# Study guide: substitutions in a nanobody against an adenylyltransferase

The target is glutamate-ammonia-ligase adenylyltransferase from Pseudomonadota, perhaps only one domain of it: MIAHPEWLTELESQPPQADEWQHYAAWLQEALCNVSDEAGLMRELRLFRRRIMVRIAWAQTLALVTEESILQQLSYLAETLIVAARDWLYDACCREWERRAMRRAKRNRC
The binder is a nanobody of 116 residues, which starts as: EVQLVESGGGLVQAGGSLRLFCAASGFTLSDAMMAWLRQAPGKRREWVALITRNGSTVYADSVKDRFTISRDNAKNTVSLQMNSLKPEDTAIYFCARESGLLYDLWGQGTQVTVSS

Folding the sequences together gives this model.
């Protein structure tokens, strides 16, 4: 939290809500939109995890949400990170397969 | 000057439908994540629906399958189609632009009142 003072501003202006885990995928996709390599992917995933963990800790400390909601948010965060990594890597693999298929196909495209 | 202007609010009977519009000026709406939020009397402002730059949508559980967020890039507007309205949906509805985890631009809001 101290290393990212802007996160305190975020917490104060937009306090955590019980159902904000539904935003996680959209927020993470925005963070990943300009990532071009695996090193960047890992860095953004780690930063996102830390940023959401701070929000969860804030909500828990101030009793803004229930303990059950805290456990749900942790579970959804983990799932969101895994799915985003898999989807990103899958898309990278698909682009490489398309490039290879295009080079091998001489002019016979469907 | 950058602004958001909501419209389409009003009084509607329970079970009815209403469509809200949000017009953006001073920026290209499709370059941003956009959201609808609402604030009922005596309650905190809560998000309702989100549309990402690539068109993906997310909804709060309380409105899922009843509300639809959509974007018209030609008109630079985002809209919220609200079906099967309930008295609990009564609130001031706000359009907002998201930047990171923050809403950095807000409209003034439009009142929606659902009567039984």
């Amino acid at each position: 939290m101290i290393a990212h003072p802007e996160w305190l501003t975020e917490l104060e202006s937009q306090p955590p809500q019980a159902d904000e885990w539904q935003h996680y995928a959209a927020w993470l996709q925005e963070a990943l939109c300009n990532v071009s390599d695996e090193a960047g992917l890992m860095r953004e995933l780690r930063l996102f995890r830390r940023r959401i963990m701070v929000r969860i800790a804030w909500a828990q400390t101030l009793a803004l949400v229930t303990e059950e909601s805290i456990l749900q948010q942790l579970s959804y965060l983990a799932e969101t990170l895994i799915v985003a990594a898999r989807d990103w890597l899958y898309d990278a693999c698909c682009r490489e397969w398309e490039r290879r298929a295009m080079r091998r196909a001489k002019r016979n495209r469907c | 000057e950058v602004q958001l202007v909501e419209s389409g609010g009003g009084l509607v009977q329970a079970g009815g439908s209403l469509r809200l519009f949000c017009a953006a000026s001073g920026f290209t709406l499709s370059d941003a994540m956009m959201a609808w939020l609402r604030q009922a009397p005596g309650k905190r402002r809560e998000w309702v629906a989100l549309i990402t730059r690539n068109g993906s949508t997310v909804y709060a559980d309380s409105v899922k399958d009843r509300f639809t967020i959509s974007r018209d890039n030609a008109k630079n507007t985002v809209s919220l189609q609200m079906n099967s309205l309930k008295p609990e949906d009564t609130a001031i509805y706000f359009c907002a632009r998201e930047s990171g985890l923050l809403y950095d631009l807000w409209g003034q809001g439009t009142q929606v009142t659902v009567s039984s």

The enzyme regulates glutamine synthetase by attaching and removing AMP. The structures and the binding outcomes here all come from computation; nothing has been measured.

The site considered is mostly helical. On the target's helices it includes Glu10, Gln22, His23, Ala26, Trp27, Gln29, Glu30, Cys33, Phe48, Arg51, Ile52 and Arg55; on its loops, Gln14, Gln17 and Asp19. Greasy and aromatic side chains therefore sit among charged and polar ones. The starting binder has no pose that the modelling supports with confidence.

Each step tests one or more substitutions on the parent, meaning the best design so far. Binder residues are numbered straight along the chain, not by an antibody scheme. Try to answer each question before reading on.

## Met33Arg/Gly100Met/Leu101His

Would Met33Arg/Gly100Met/Leu101His make the binder better? Residue 33 lies in CDR1, and 100 and 101 lie in CDR3. The parent is the starting design, so what the old residues touch is uncertain.

Prediction: Probably not; it looks worse. The parent stays as it is. The variant has no trustworthy pose either, so there are no contacts from which to explain the result, and the three changes cannot be separated.

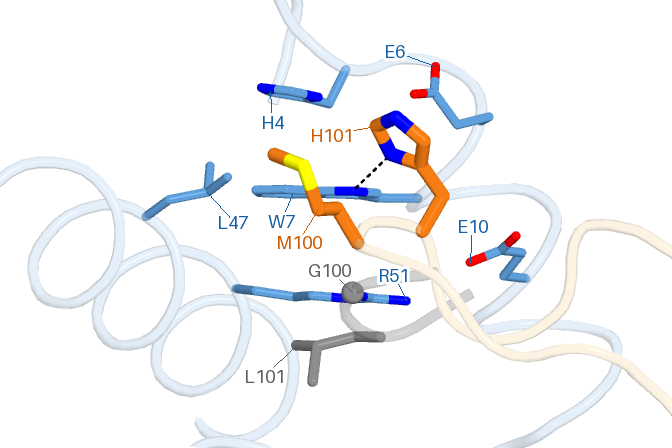
Close-up of Leu101His and Gly100Met, with the old binder laid onto the new pose: old side chains gray, new ones orange, and target residues His4, Glu6, Trp7, Glu10, Leu47 and Arg51 blue. Each close-up shows one of several predicted models, with close polar atoms joined by dashes; the discussion ignores those that don't recur across predictions.

## Leu101Met

Is Leu101Met likely to strengthen binding? This CDR3 substitution is made on the starting design, where the contacts of Leu101 are still unclear.

Prediction: Yes, very likely, and by a large margin. The variant becomes the parent. A confident pose now appears, with the binder's Met101 against the target's Trp27, Phe48, Arg51, Ile52 and Arg55. A likely reason is that methionine's long, flexible, greasy side chain suits this largely hydrophobic patch.

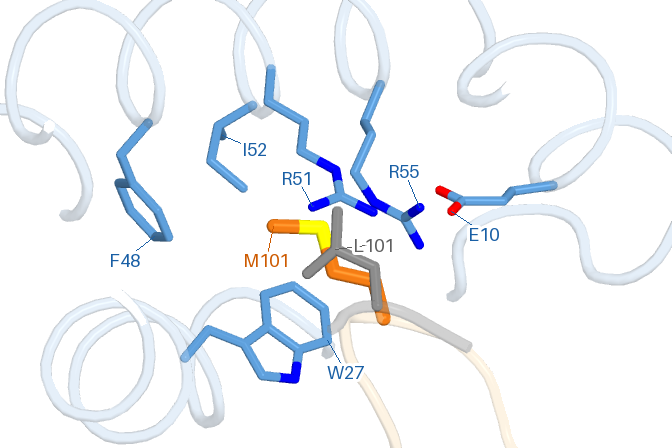
Close-up of Leu101Met with target residues Glu10, Trp27, Phe48, Arg51, Ile52 and Arg55.

## Glu98Ser

True or false: Glu98Ser makes the binder a weaker binder of the target. In the parent, Glu98 in CDR3 hydrogen-bonds to the target's Trp27.

Prediction: True, it becomes weaker. The parent is kept. Ser98 makes no lasting contact with the target, although the binder's Arg53 now leans on the target's Cys33. Serine is shorter than glutamate and carries no charge, so it probably cannot replace the lost hydrogen bond.

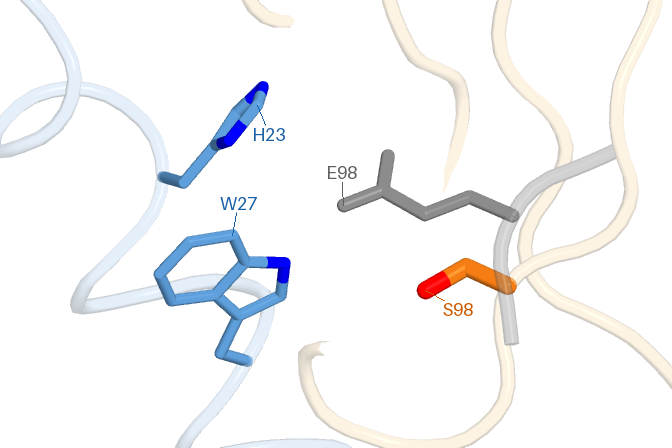
Close-up of Glu98Ser with target residues His23 and Trp27.

## Leu102Pro

Would one anticipate the Leu102Pro variant to bind the target less well than the parent? The parent's Leu102, in CDR3, rests against the target's Glu10 and Gln14.

Prediction: Yes, much weaker binding is anticipated, and the parent does not change. The confident pose disappears, so no new contacts can be read. Proline is rigid, and it may keep the loop from taking the shape that the parent uses.

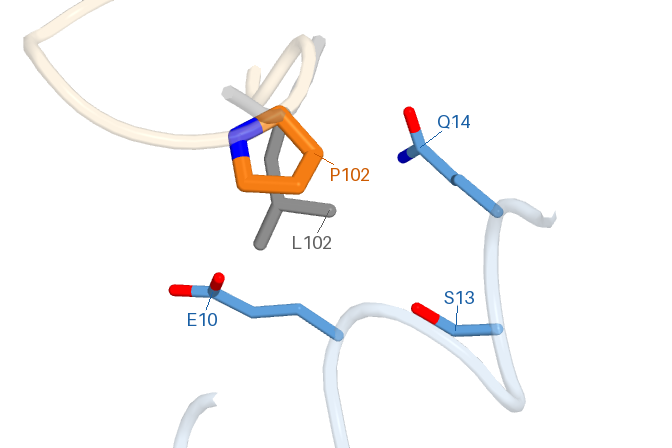
Close-up of Leu102Pro, with the variant laid onto the earlier design's pose, and target residues Glu10, Ser13 and Gln14.

## Leu29Val/Thr52Ala/Arg53Ile

Leu29Val/Thr52Ala/Arg53Ile: keep or toss, binding-wise? In the parent, Leu29 (CDR1) has no lasting contact with the target. In CDR2, Thr52 packs against the target's Ala26, while Arg53 packs against Glu30 and forms a salt bridge with it.

Prediction: Keep; binding improves by a large margin. This variant is the new parent. Val29 still touches nothing lasting, and Ala52 stays on Ala26. Ile53 gives up the salt bridge but sits against both Glu30 and Cys33. Elsewhere, the binder's Met33 reaches Trp27, Asn54 reaches Gln29 and Glu98 hydrogen-bonds to His23, while hydrogen bonds from Arg45 to Gln17 and from Asp61 to Gln22 are lost. The greasy Ile53 may suit the ground near Cys33, but the three substitutions came together and none can be credited alone.

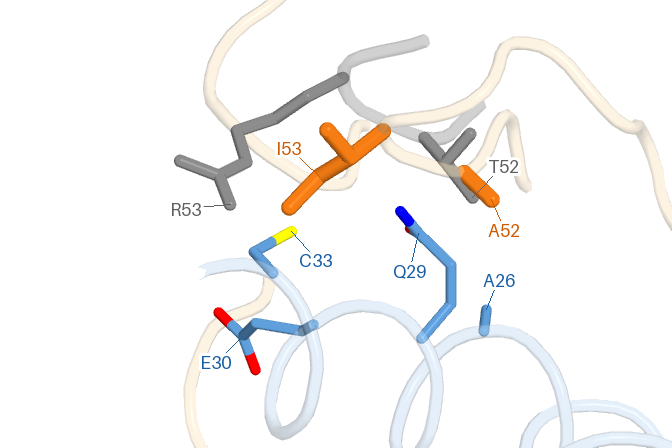
Close-up of Arg53Ile and Thr52Ala with target residues Ala26, Gln29, Glu30 and Cys33.

## Leu102His

Is binding to the target worse or better with Leu102His? In the new parent, Leu102 still packs on the target's Glu10 and Gln14.

Prediction: Worse. The parent stands. His102 keeps its contact with Gln14 but loses the one with Glu10. Histidine is more polar than leucine, and probably makes a poorer greasy contact here.

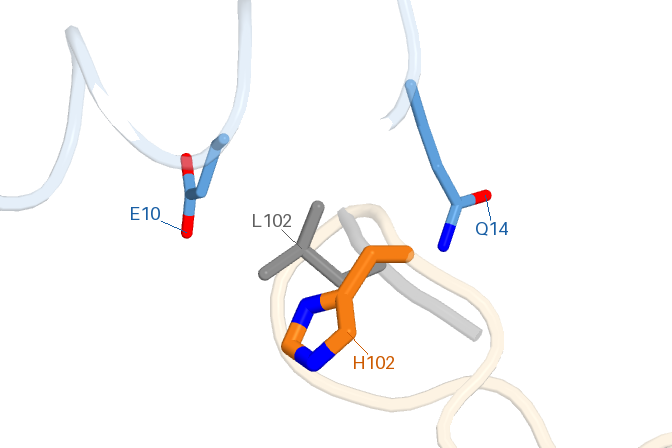
Close-up of Leu102His with target residues Glu10 and Gln14.

## Glu98Val

Would Glu98Val make the binder better? The parent's Glu98 hydrogen-bonds to the target's His23 and Trp27, and also packs on Trp27.

Prediction: Probably not; it looks about the same, so the parent is retained. Val98 only grazes Trp27 and Glu30. The binder's Ser99 also loses a hydrogen bond to Glu30, and the backbone of Gly100 loses one to Arg51. The contacts do not explain why so many losses cost so little.

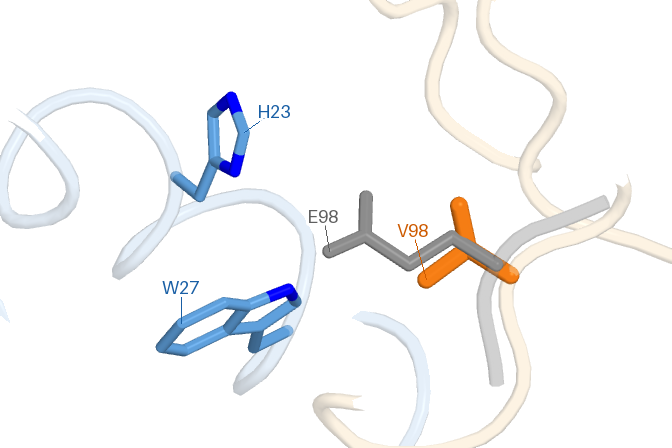
Close-up of Glu98Val with target residues His23 and Trp27.

## Asn54Val/Tyr59His/Glu98Arg

Is Asn54Val/Tyr59His/Glu98Arg likely to strengthen binding? In the parent's CDR2, Asn54 packs on the target's Gln29 and hydrogen-bonds to it through its backbone, and Tyr59 lightly touches Gln22. In CDR3, Glu98 holds His23 and Trp27.

Prediction: No, it probably weakens it a great deal. The parent remains. No reliable pose survives to show new contacts. Glu98Arg reverses a charge, which may disturb the contacts with His23 and Trp27, but the share of each substitution is unknown.

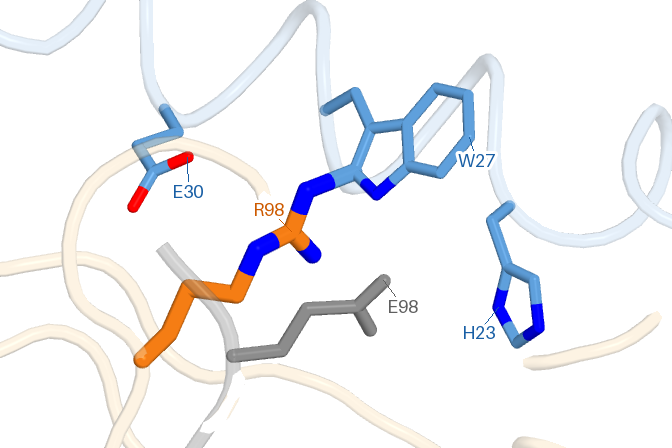
Close-up of Glu98Arg with target residues His23, Trp27 and Glu30.

## Leu50Phe

True or false: Leu50Phe makes the binder a weaker binder of the target. Leu50, in CDR2, packs on the target's His23 in the parent.

Prediction: True, it becomes weaker, and the parent carries on. Phe50 itself touches both His23 and Ala26, yet the binder's Ala52 loses Ala26 and its Ile53 loses Glu30. The larger aromatic ring may crowd its CDR2 neighbors away from the target.

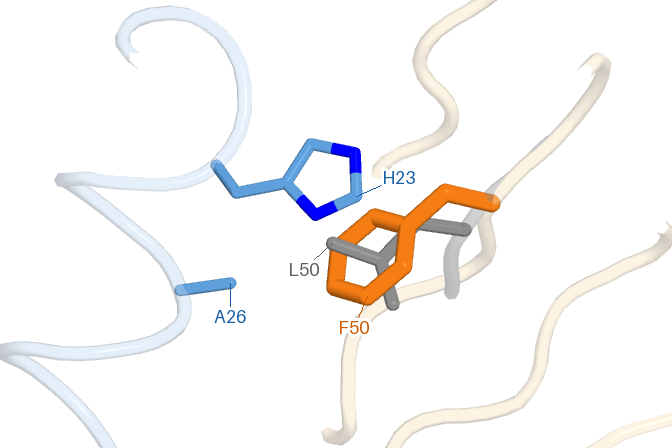
Close-up of Leu50Phe with target residues His23 and Ala26.

## Tyr59Arg/Ser99Phe/Met101Asp

Would one anticipate the Tyr59Arg/Ser99Phe/Met101Asp variant to bind the target less well than the parent? In the parent, Tyr59 grazes the target's Gln22, Ser99 hydrogen-bonds to Glu30, and Met101 packs on Trp27, Phe48, Arg51, Ile52 and Arg55.

Prediction: Yes, far weaker binding is anticipated, so the parent holds its place. The variant's pose is not dependable. Aspartate is short and charged, and probably cannot replace Met101's broad greasy contact, though the other two substitutions may matter as well.

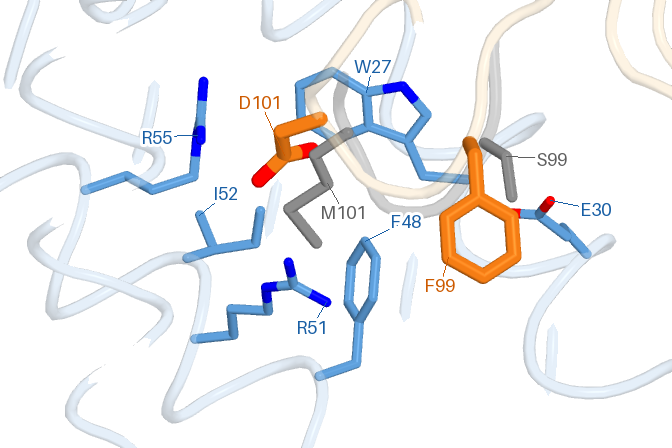
Close-up of Met101Asp and Ser99Phe, with the variant laid onto the earlier design's pose, and target residues Trp27, Glu30, Phe48, Arg51, Ile52 and Arg55.

## Leu50Arg

Leu50Arg: keep or toss, binding-wise? The parent is the same, with Leu50 against the target's His23.

Prediction: Toss; binding worsens by a large margin. The parent is unchanged, and the variant has no confident pose. This is a lone substitution, so the loss belongs to position 50. A long, charged side chain probably fits poorly where a compact greasy one sat.

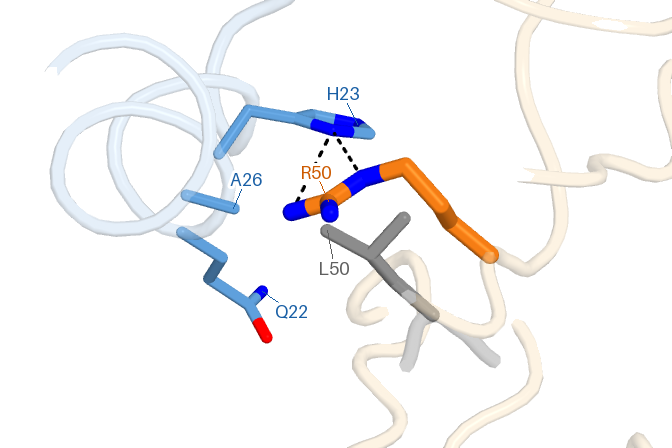
Close-up of Leu50Arg with target residues Gln22, His23 and Ala26.

## Asn54Glu/Val58Leu/Tyr103Phe

Is binding to the target worse or better with Asn54Glu/Val58Leu/Tyr103Phe? In the parent, CDR2's Asn54 packs on the target's Gln29 and hydrogen-bonds to it through its backbone, and Val58 packs on Gln22. In CDR3, the backbone of Tyr103 hydrogen-bonds to Gln14.

Prediction: Worse, and greatly so. The parent stays in place. With no firm pose for the variant, the contacts cannot show which substitution does the harm.

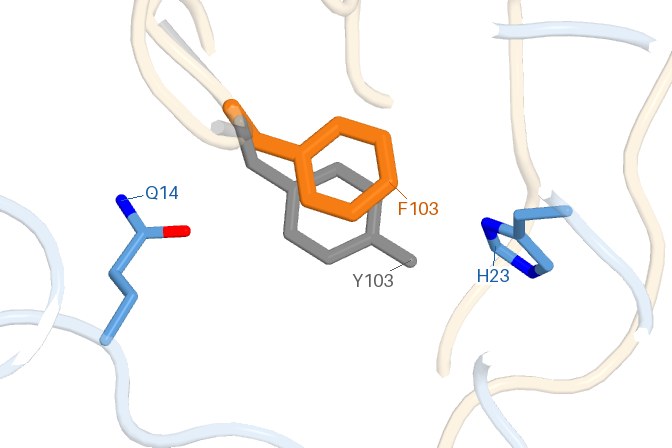
Close-up of Tyr103Phe, with the variant laid onto the earlier design's pose, and target residues Gln14 and His23.

## Met101Tyr/Leu102Asn/Tyr103Trp

Would Met101Tyr/Leu102Asn/Tyr103Trp make the binder better? These are three neighbors in CDR3. In the parent, Met101 covers the target's Trp27, Phe48, Arg51, Ile52 and Arg55, Leu102 packs on Glu10 and Gln14, and the backbone of Tyr103 hydrogen-bonds to Gln14.

Prediction: Probably not; it looks much worse. The parent is kept, and the variant's pose is not one to trust. Polar asparagine probably replaces greasy Leu102 poorly, but the effects of the three cannot be told apart.

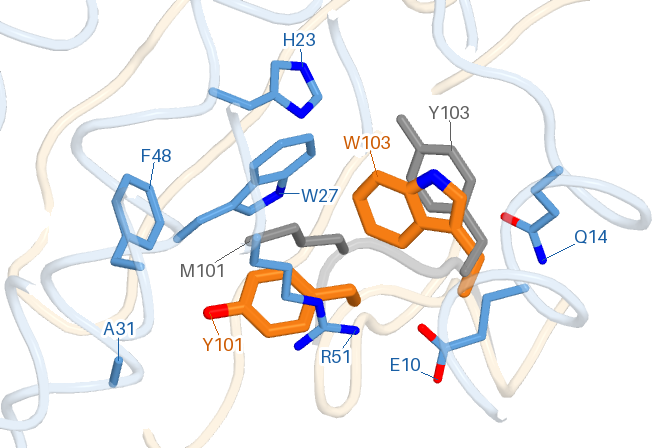
Close-up of Met101Tyr and Tyr103Trp, with the variant laid onto the earlier design's pose, and target residues Glu10, Gln14, His23, Trp27, Ala31, Phe48 and Arg51.

## Glu98Ala/Gly100Ala/Leu102Gln

Is Glu98Ala/Gly100Ala/Leu102Gln likely to strengthen binding? In the parent's CDR3, Glu98 hydrogen-bonds to the target's His23 and Trp27 and packs on Trp27, the backbone of Gly100 hydrogen-bonds to Glu30 and Arg51, and Leu102 packs on Glu10 and Gln14.

Prediction: No, it probably weakens it severely. The parent goes forward unaltered. The modelling gives no confident pose. Alanine cannot make the side-chain hydrogen bonds of Glu98, which may contribute, but the loss is shared among three substitutions.

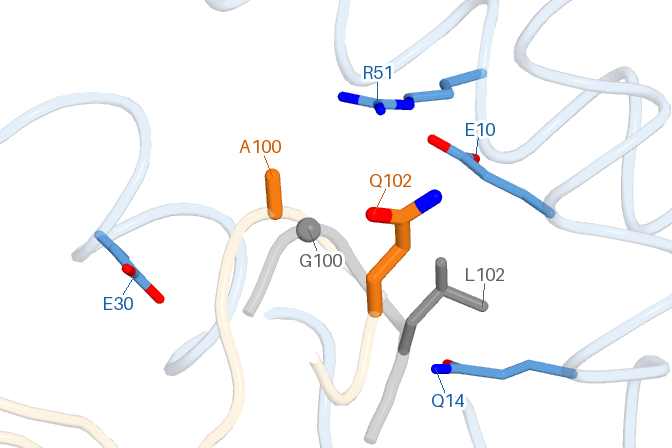
Close-up of Gly100Ala and Leu102Gln with target residues Glu10, Gln14, Glu30 and Arg51.

## Ile53Val/Gly100Asn/Met101Leu

True or false: Ile53Val/Gly100Asn/Met101Leu makes the binder a weaker binder of the target. In the parent, Ile53 packs on the target's Glu30 and Cys33, the backbone of Gly100 hydrogen-bonds to Glu30 and Arg51, and Met101 covers Trp27, Phe48, Arg51, Ile52 and Arg55.

Prediction: True, it becomes much weaker, and the parent survives. The confident pose is gone. Met101Leu restores the starting residue, which also did far worse than methionine when position 101 alone differed. That may account for part of the loss, but not provably all of it.

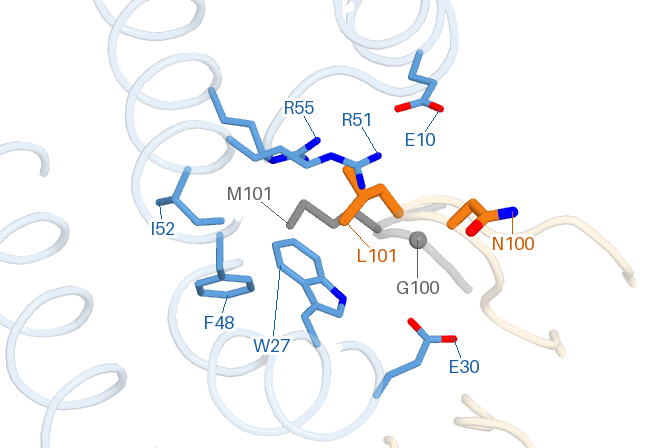
Close-up of Met101Leu and Gly100Asn, with the variant laid onto the earlier design's pose, and target residues Glu10, Trp27, Glu30, Phe48, Arg51, Ile52 and Arg55.

## Met33Ile

Would one anticipate the Met33Ile variant to bind the target less well than the parent? The parent's Met33, in CDR1, packs on the target's Ala26, Trp27 and Glu30.

Prediction: No; one would anticipate better binding, by a plain margin. The variant becomes the parent. Ile33 touches the same target residues. The binder's Leu50 gains Ala26, while Glu98 stops packing on Trp27 and Met101 on Arg55. These trades do not clearly explain the gain; all that can be said is that a greasy side chain is retained.

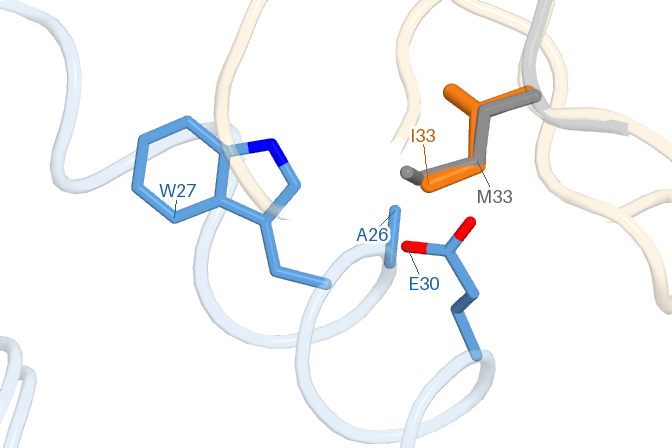
Close-up of Met33Ile with target residues Ala26, Trp27 and Glu30.

## Ile53Arg/Ser99Pro/Gly100Arg

Ile53Arg/Ser99Pro/Gly100Arg: keep or toss, binding-wise? In the new parent, Ile53 packs on the target's Glu30 and Cys33, Ser99 lightly touches Glu30, and the backbone of Gly100 hydrogen-bonds to Glu30 and Arg51.

Prediction: Toss; binding worsens by a large margin, and the parent stays. Arg53 keeps Glu30 but loses Cys33, Pro99 still grazes Glu30, and Arg100 keeps both backbone hydrogen bonds. The binder's Glu98 gains packing on Trp27, and Met101 loses Phe48. So much is preserved that the contacts do not account for the size of the loss.

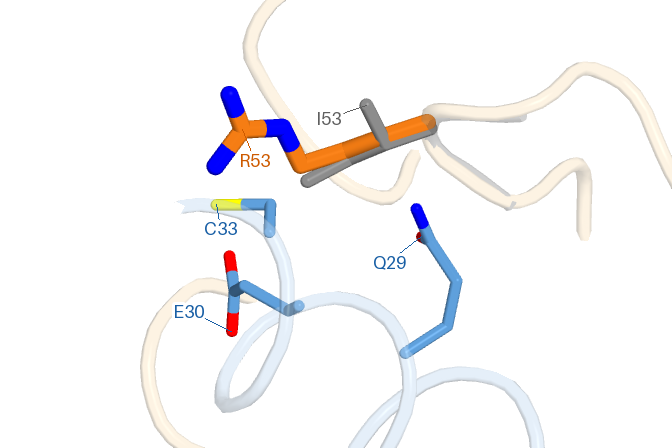
Close-up of Ile53Arg with target residues Gln29, Glu30 and Cys33.

## Leu102Asp

Is binding to the target worse or better with Leu102Asp? Leu102 packs on the target's Glu10 and Gln14 in the parent.

Prediction: Worse. The parent is not replaced. Asp102 keeps Gln14 but loses Glu10, and the backbone of Tyr103 loses its hydrogen bond to Gln14, while Glu98 gains packing on Trp27. Aspartate and Glu10 are both normally negative, so repulsion is a likely contributor.

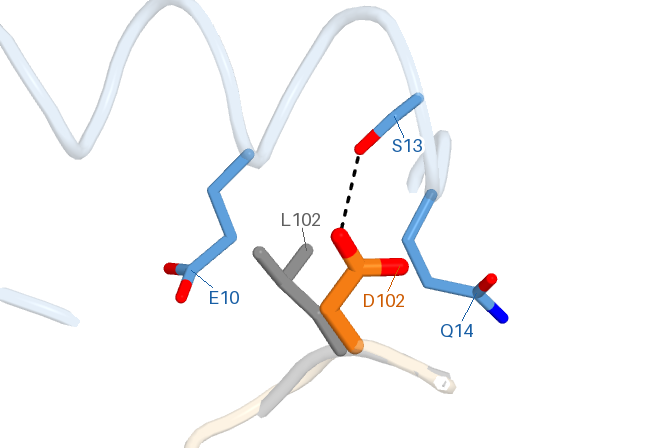
Close-up of Leu102Asp with target residues Glu10, Ser13 and Gln14.

## Leu50Met/Ile53Leu/Gly100Ile

Would Leu50Met/Ile53Leu/Gly100Ile make the binder better? In the parent, Leu50 packs on the target's His23 and Ala26, Ile53 on Glu30 and Cys33, and the backbone of Gly100 hydrogen-bonds to Glu30 and Arg51.

Prediction: Probably not; it looks much worse, and the parent is left as it was. Met50 keeps its contacts, but Leu53 loses Cys33. Ile100 packs on Trp27, Ala31 and Arg51 and keeps only the backbone hydrogen bond to Glu30. Met101 trades Phe48 for Arg55, and Tyr59 loses a backbone hydrogen bond to Gln22. Ile100's bulk may disturb Met101, though the three substitutions are not separated.

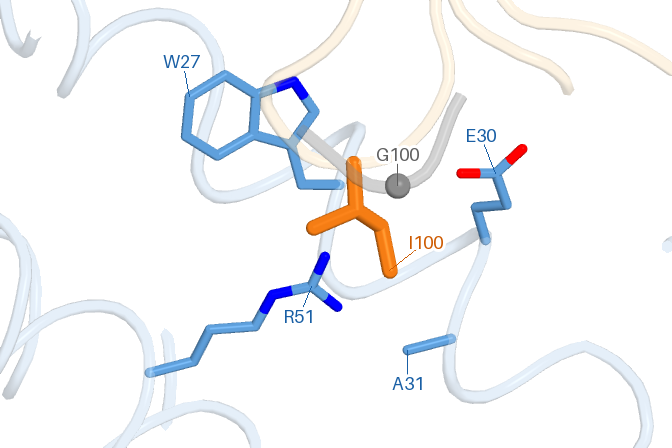
Close-up of Gly100Ile with target residues Trp27, Glu30, Ala31 and Arg51.

## The overall best design

The best design is the parent of the last step. It carries Leu29Val, Met33Ile, Thr52Ala, Arg53Ile and Leu101Met, and is predicted to bind far better than the start: EVQLVESGGGLVQAGGSLRLFCAASGFTVSDAIMAWLRQAPGKRREWVALIAINGSTVYADSVKDRFTISRDNAKNTVSLQMNSLKPEDTAIYFCARESGMLYDLWGQGTQVTVSS

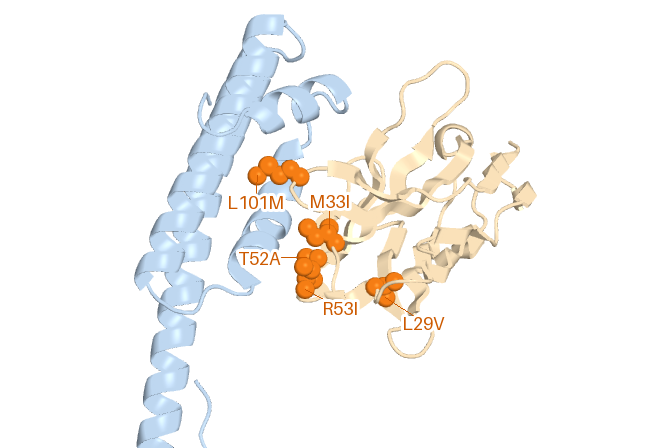
The whole final complex, with the target pale blue, the binder pale orange, and the side chains that differ from the start shown as orange spheres.

## What this target wants from a binder

The predictions favor a greasy center flanked by well-placed polar contacts. Position 101 is the clearest case: methionine, set against the target's Trp27, Phe48, Arg51 and Ile52, is far better than leucine when tested alone. Tyrosine and aspartate also fare badly there, but only alongside other substitutions.

Position 102 favors leucine, against Glu10 and Gln14. Proline, histidine and aspartate each lose on their own, so rigid, polar or acidic replacements are best avoided. Position 50 favors leucine too, beside His23 and Ala26: phenylalanine is worse and arginine much worse. Position 33 prefers isoleucine to methionine, against Ala26, Trp27 and Glu30.

Other lessons are less certain. Ile53 and Ala52 arrived together in a successful group, and every later change to Ile53 came in a losing group, so isoleucine is a sensible but unisolated choice. Gly100 offers backbone hydrogen bonds to Glu30 and Arg51; every replacement fared worse, always in company. Glu98 can hydrogen-bond to His23 and Trp27, yet its value depends on the parent: serine hurt in an earlier one, while valine made little difference in a later one.

Asn54, Val58, Tyr59 and Tyr103 support the edges of the interface, near Gln29, Gln22 and Gln14. They were changed only in losing groups, so the predictions favor leaving them alone without proving that any one is essential. Finally, extra contacts are no guarantee: Phe50 and Ile100 both gained some, in variants predicted to bind less well.